# Nanobody mutations against a J domain-containing protein

Target, a J domain-containing protein: MHAKPPITMITDDSAYEILQVDKTASSEEILEKYEQLKSAYKKVRADTEDLRTKLAYQLKQIELDDAYLYLKKYQKL

Starting nanobody binder, numbered sequentially: QVQLQESGGGLVQAGGSLRLSCTTSGFTYRYSLSSWFRQAPGEEREFVGAIFSVSNISDYADSVKGRFTISRDNAKNTFYLQMNSLKTEDTAVYYCARLFVRVVDREFDVWGQGTQVTVSS

Modelled complex:
């Protein structure tokens, strides 16, 4: 069996890292940070004339959303 | 280490079609942007189009909209540029590029070495 390069996926550790919150953060702290980062990425996209930067921050937004949804699901358990 | 390899360039008559391929070897990451650029002699490199790895979001330069399509085959770690209704103005060296975006790390991009497309009248 030959190894393939792994596709990095959202995990417990990476979700907290992407949202830049401590693992002990409350759900309110997580939501607040999520909204802060979402707003910041939106501002970068609005402020730049560079298409590459626009697309990169759209992609960062997708990653951020996935991390938040991962933690939201985990916290409902 | 991530490397990109273009293939599929060549000579084609105006009005014709050509498909370029870009194969990724080494590491890959789910949150990436797969792009094509082109450069005619003496001109700056120009964005052609891009597709996200995790969604159906794509974007194209106005000059190629409706004629060019980017697609991907994840099993082959390959993405494509389908070029239809080619014009002499499309003559250029075509480069593939991938931008890997990590919120916690700095973004980085990787470029292929280029493939020549020549459209004759």
């Amino acid at each position: 069996m030959h190894a393939k390069p792994p596709i990095t996926m959202i995990t417990d550790d990476s979700a907290y890292e992407i949202l830049q919150v401590d693992k002990t953060a409350s759900s309110e702290e997580i939501l607040e940070k999520y909204e802060q980062l979402k707003s910041a990425y939106k501002k970068v996209r609005a402020d730049t004339e560079d298409l590459r930067t626009k697309l990169a921050y759209q992609l960062k937004q997708i990653e951020l959303d996935d991390a938040y949804l991962y933690l939201k699901k985990y916290q409902k358990l | 280490q991530v490397q990109l390899q273009e293939s599929g360039g060549g000579l084609v008559q105006a009005g014709g079609s050509l498909r370029l391929s870009c194969t990724t070897s080494g590491f890959t990451y789910r949150y990436s942007l797969s792009s094509w650029f082109r450069q005619a002699p003496g001109e700056e490199r120009e964005f052609v189009g891009a597709i996200f790895s995790v969604s159906n979001i794509s974007d194209y330069a106005d000059s190629v909209k409706g004629r060019f399509t980017i697609s991907r085959d994840n099993a082959k770690n390959t993405f494509y540029l389908q070029m239809n209704s080619l014009k002499t103005e499309d003559t250029a060296v075509y480069y593939c590029a991938r931008l890997f975006v990590r919120v916690v790390d700095r973004e980085f991009d990787v470029w292929g070495q280029g493939t020549q497309v020549t459209v004759s009248s």

All structures and outcomes here come from comparing computer-predicted interfaces, and none is measured.

## Trial 1

Problem: Binder Y31, in CDR1, packs against target I10, L59, I62, E63 and D66 and hydrogen-bonds to D66. Does Y to L at position 31 make a stronger predicted binder than the parent sequence?

Solution: No, a far weaker one, with no reliable modelled pose. Leucine probably cannot replace the broad ring and its hydroxyl.

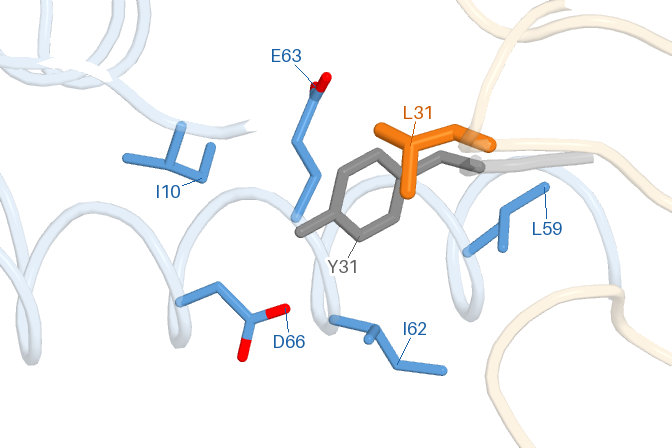
Y to L at position 31 on the parent's pose, old side chain gray, new orange, and target I10, L59, I62, E63 and D66 blue. Only one of the repeated predictions is pictured each time, with dashes for its possible hydrogen bonds; the discussion ignores those that don't recur across predictions.

## Trial 2

Problem: Binder V103, in CDR3, makes no consistent target contact. If V to G at position 103 is the only change, does binding stay the same?

Solution: No, predicted binding increases, and this becomes the parent sequence. The glycine backbone hydrogen-bonds to target K60 and E63, while neighbouring residues reach target E17, Q20 and L37. Glycine may let the loop settle closer.

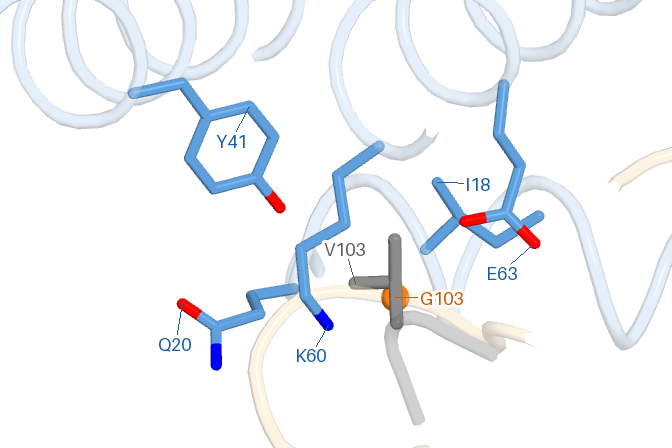
V to G at position 103, with target Q20, K60 and E63.

## Trial 3

Problem: Binder L99, in CDR3, rests against target A56. Does L to G at position 99 improve affinity?

Solution: No, predicted affinity drops sharply. The binder cannot be placed confidently, perhaps because glycine leaves a cavity and loosens the loop.

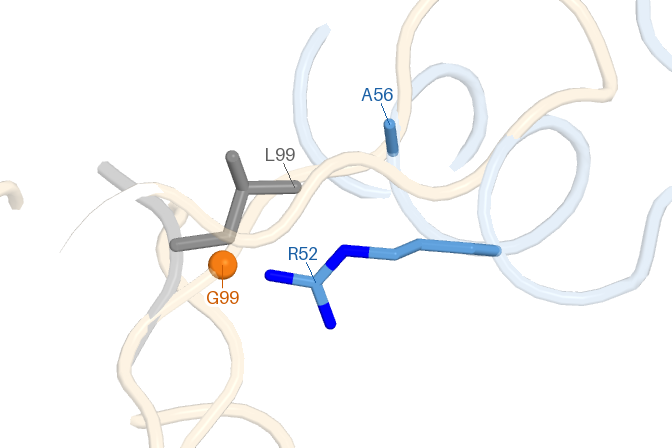
L to G at position 99 on the parent's pose, with target R52 and A56.

## Trial 4

Problem: Binder R102, in CDR3, touches target E17 and I18 and forms salt bridges with E17 and E63. Is the variant with R to Y at position 102 a stronger binder?

Solution: No, it is predicted to be equivalent. Tyrosine contacts target I7, S14, E17 and I18 and hydrogen-bonds to E17, plausibly offsetting the lost salt bridges.

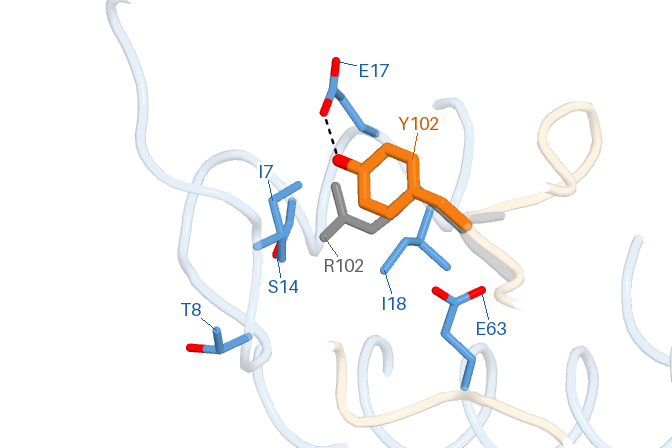
R to Y at position 102, with target I7, S14, E17, I18 and E63.

## Trial 5

Problem: Binder E107, in CDR3, lies against target K60 in a salt bridge. Does E to D at position 107 leave binding unchanged?

Solution: No, predicted binding increases, and the mutation is kept. The bridge persists, binder L33 gains target A56, and binder F37 and F47 gain target R52, although some CDR3 packing is lost. The shorter acid may seat the binder better.

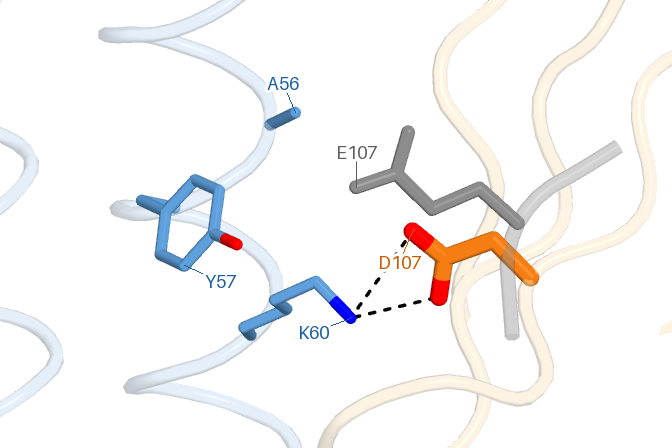
E to D at position 107, with target A56, Y57 and K60.

## Trial 6

Problem: Binder S35, in CDR1, grazes target R52. Can you tell whether S to R at position 35 improves affinity?

Solution: Predicted affinity drops. The new arginine sits near target R52, which loses its packing with binder F37 and F47. Repulsion between the positive charges is the likely cause.

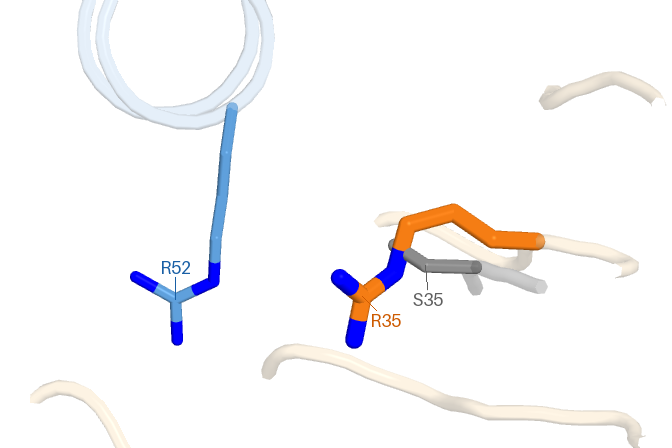
S to R at position 35, with target R52.

## Trial 7

Problem: Binder I57, in CDR2, only brushes target Q58. Does I to T at position 57 give a stronger binder?

Solution: No, the prediction is about equal. Threonine also just brushes Q58, suggesting this side chain contributes little. A few contacts lost elsewhere carry no evident cost.

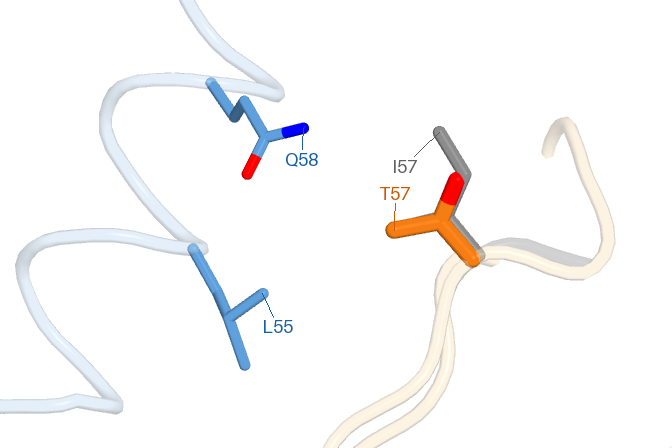
I to T at position 57, with target L55 and Q58.

## Trial 8

Problem: Binder V104, in CDR3, touches target Q20, and its backbone hydrogen-bonds to target K60. With V to Q at position 104, does binding stay the same?

Solution: No, predicted binding decreases greatly. Glutamine contacts target Q20, L37 and Y41 and hydrogen-bonds to Y41, but the K60 bond disappears, as does some packing on target R52, L55 and A56. The longer, polar side chain may shift the binder off that helix.

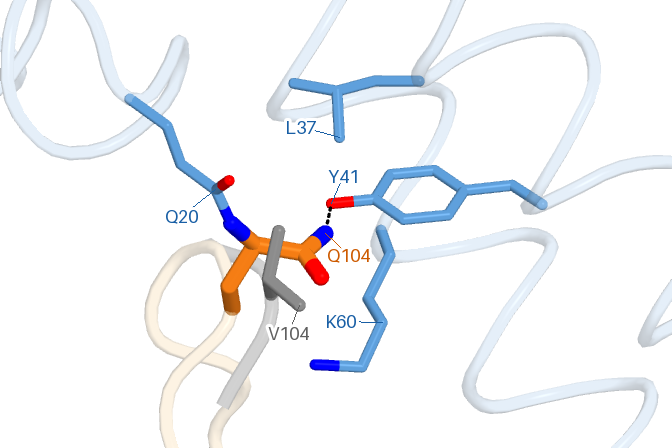
V to Q at position 104, with target Q20, L37, Y41 and K60.

## Trial 9

Problem: Binder F52, in CDR2, covers target L55, Q58, L59 and I62. Does F to L at position 52 improve affinity?

Solution: Yes, predicted affinity improves, and the mutation joins the parent sequence. Leucine keeps all these partners except I62. A smaller hydrophobic group may fit the helix better, though the contacts alone do not explain the gain.

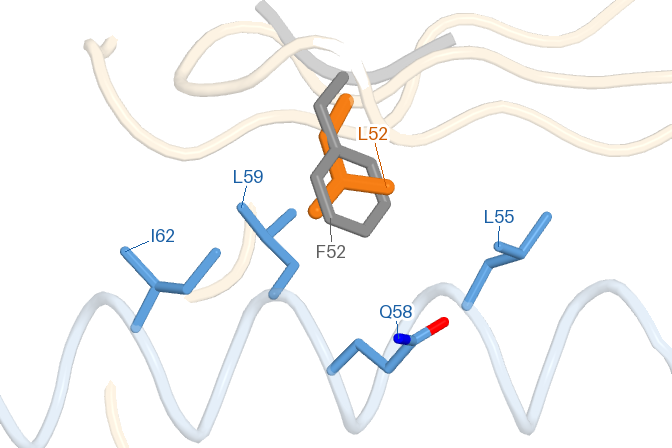
F to L at position 52, with target L55, Q58, L59 and I62.

## Trial 10

Problem: Binder I57 now lightly touches target L55 and Q58. Is the variant with I to L at position 57 stronger than the parent sequence?

Solution: No, computed binding is equivalent. Leucine packs more fully against both, again suggesting a tolerant position.

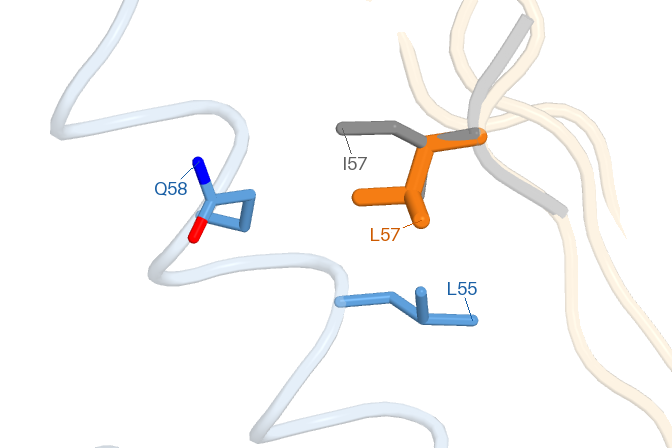
I to L at position 57, with target L55 and Q58.

## Trial 11

Problem: Binder R30, in CDR1, touches target M9 and shares a backbone hydrogen bond with target T8. Is binding unchanged by R to L at position 30?

Solution: Yes, predicted binding holds. The M9 contact goes, but the backbone bond, probably the more important interaction, remains.

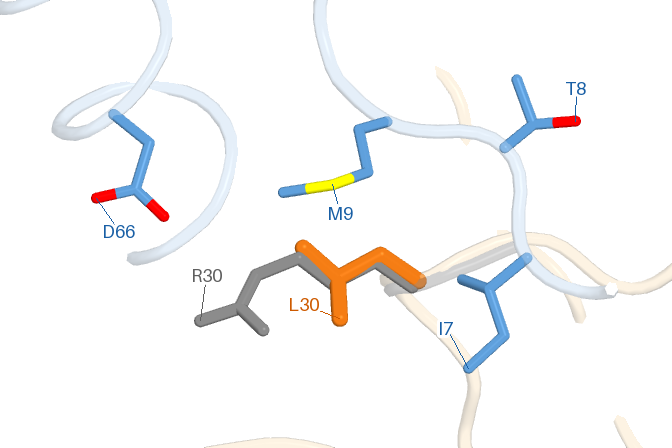
R to L at position 30, with target T8 and M9.

## Trial 12

Problem: The backbone of binder G103 hydrogen-bonds to target K60 and E63. Does G to W at position 103 raise affinity?

Solution: No, modelled affinity falls. Tryptophan meets target P6 instead, both bonds vanish, and binder T28 loses target I7 and T8. The bulky ring seems to force a different pose.

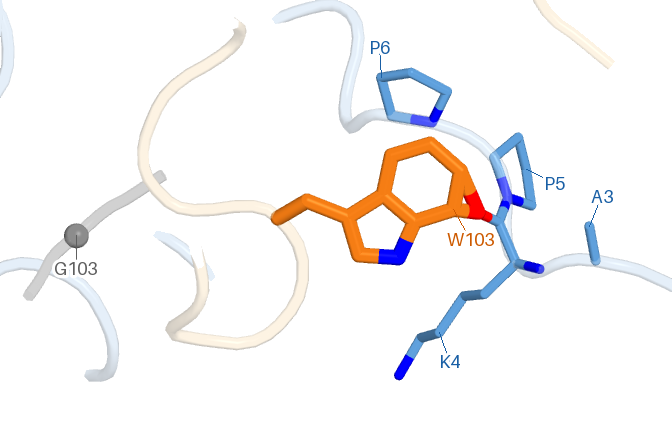
G to W at position 103, the parent laid onto the variant's pose, with target K4, P5 and P6.

## Trial 13

Problem: Binder D59, in CDR2, lies against target L51 and L55. Does D to L at position 59 make a stronger binder?

Solution: No, it is predicted to be weaker. Leucine touches the same pair and binder S35 gains a hydrogen bond to target R52, but CDR1 loses contacts with target I7, T8 and M9. The local contacts do not explain the decline.

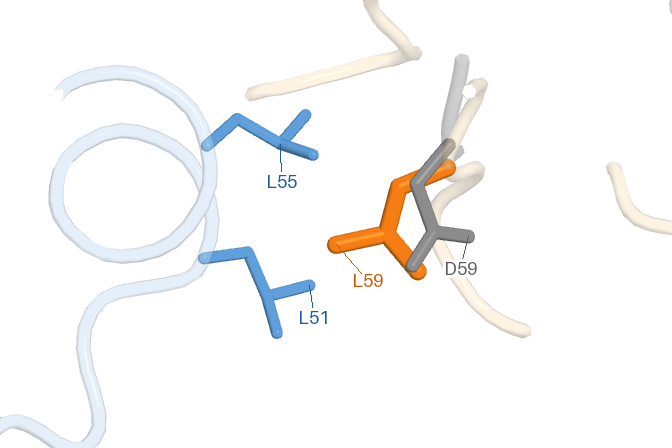
D to L at position 59, with target L51 and L55.

## Trial 14

Problem: Binder S32, in CDR1, scarcely reaches target L59. If S to L at position 32 is the only difference, does binding hold steady?

Solution: No, predicted binding falls steeply, and no dependable pose emerges. There may be room here only for a small side chain.

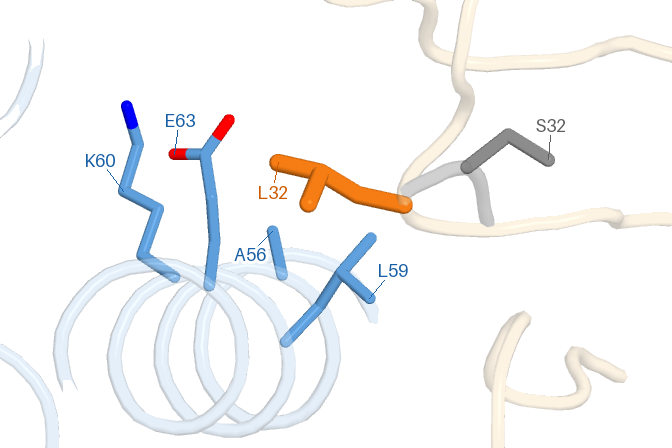
S to L at position 32 on the parent's pose, with target A56, L59, K60 and E63.

## Trial 15

Problem: In the current parent sequence, binder R102 forms a salt bridge with target E17 only. Does R to Y at position 102 improve affinity in this setting?

Solution: No, predicted affinity is steady. Tyrosine contacts target S14, E17 and I18 and hydrogen-bonds to E17. Binder R30 gains a salt bridge with target D66 while CDR1 loses backbone bonds to target T8, apparently an even trade.

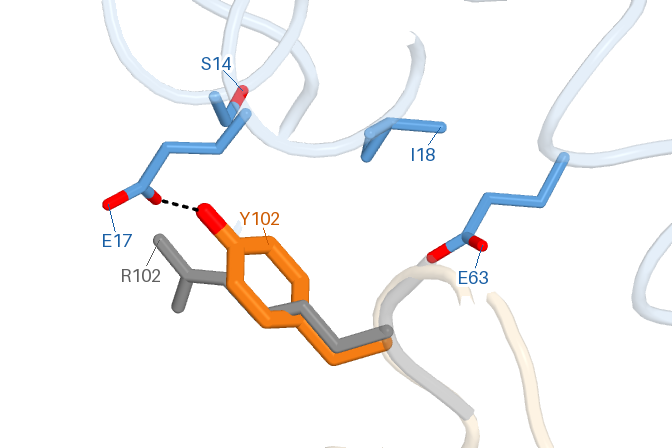
R to Y at position 102, with target S14, E17 and I18.

## Trial 16

Problem: Binder G103 holds target K60 and E63 through its backbone. Is the variant with G to E at position 103 a stronger binder?

Solution: No, its predicted binding is weaker. Glutamate loses those bonds and lies against target I18 and the like-charged E17. Repulsion may contribute, but valine and tryptophan also trail glycine, suggesting that side chains fit poorly here.

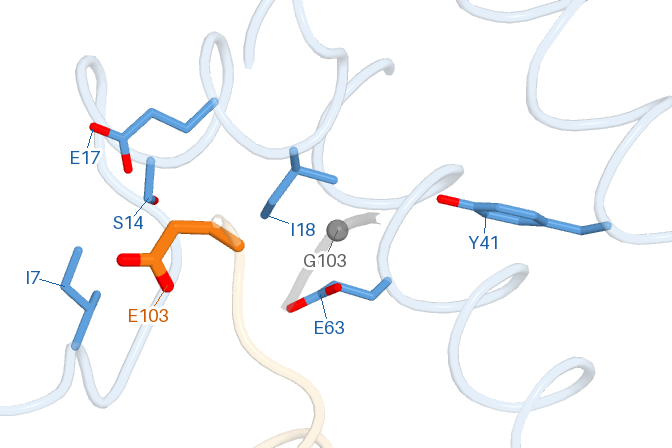
G to E at position 103, with target E17, I18 and E63.

## Trial 17

Problem: Binder R102 pairs its charge with target E17. Does binding remain the same with R to N at position 102?

Solution: No, it is expected to decrease. Asparagine contacts target P6 and I7 and hydrogen-bonds to the I7 backbone, while binder T28 loses target I7 and T8. Asparagine is probably too short to engage E17 as arginine and tyrosine do.

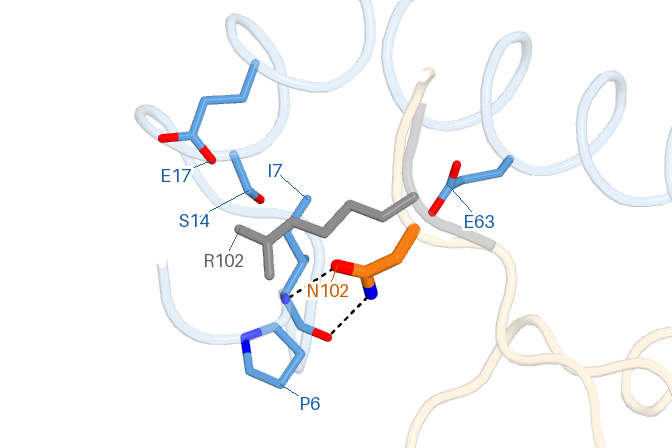
R to N at position 102, with target P6, I7 and E17.

## What this target wants from a binder

The best design carries V to G at position 103, E to D at position 107 and F to L at position 52. It has a confidently modelled interface and ranks far above the start in predicted binding.

Its sequence: QVQLQESGGGLVQAGGSLRLSCTTSGFTYRYSLSSWFRQAPGEEREFVGAILSVSNISDYADSVKGRFTISRDNAKNTFYLQMNSLKTEDTAVYYCARLFVRGVDRDFDVWGQGTQVTVSS

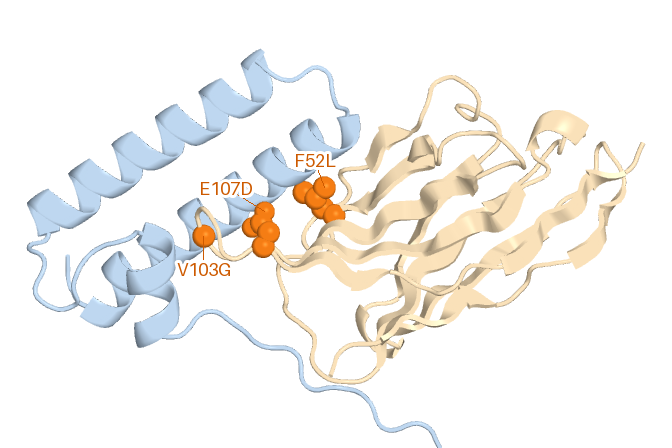
The final complex, target pale blue and binder pale orange, with side chains that differ from the start as orange spheres.

The predictions favor hydrophobic cover along the target helix from L51 to D66: tyrosine at binder position 31, leucine over phenylalanine at 52, and support from binder L33, F47, V54 and V101. They also favor keeping binder L99 and D59, and CDR1's backbone bonds to target T8.

In CDR3, they favor glycine at 103 and valine at 104, whose backbones bond to target K60, and a long residue at 102 that reaches target E17. Aspartates at binder positions 107 and 109 pair with target K60 and R52, respectively.

Binder positions 30 and 57 tolerate the mutations tried. The predictions disfavor bulk at binder positions 32 and 103, glutamine at 104, and like charges beside target R52 or E17.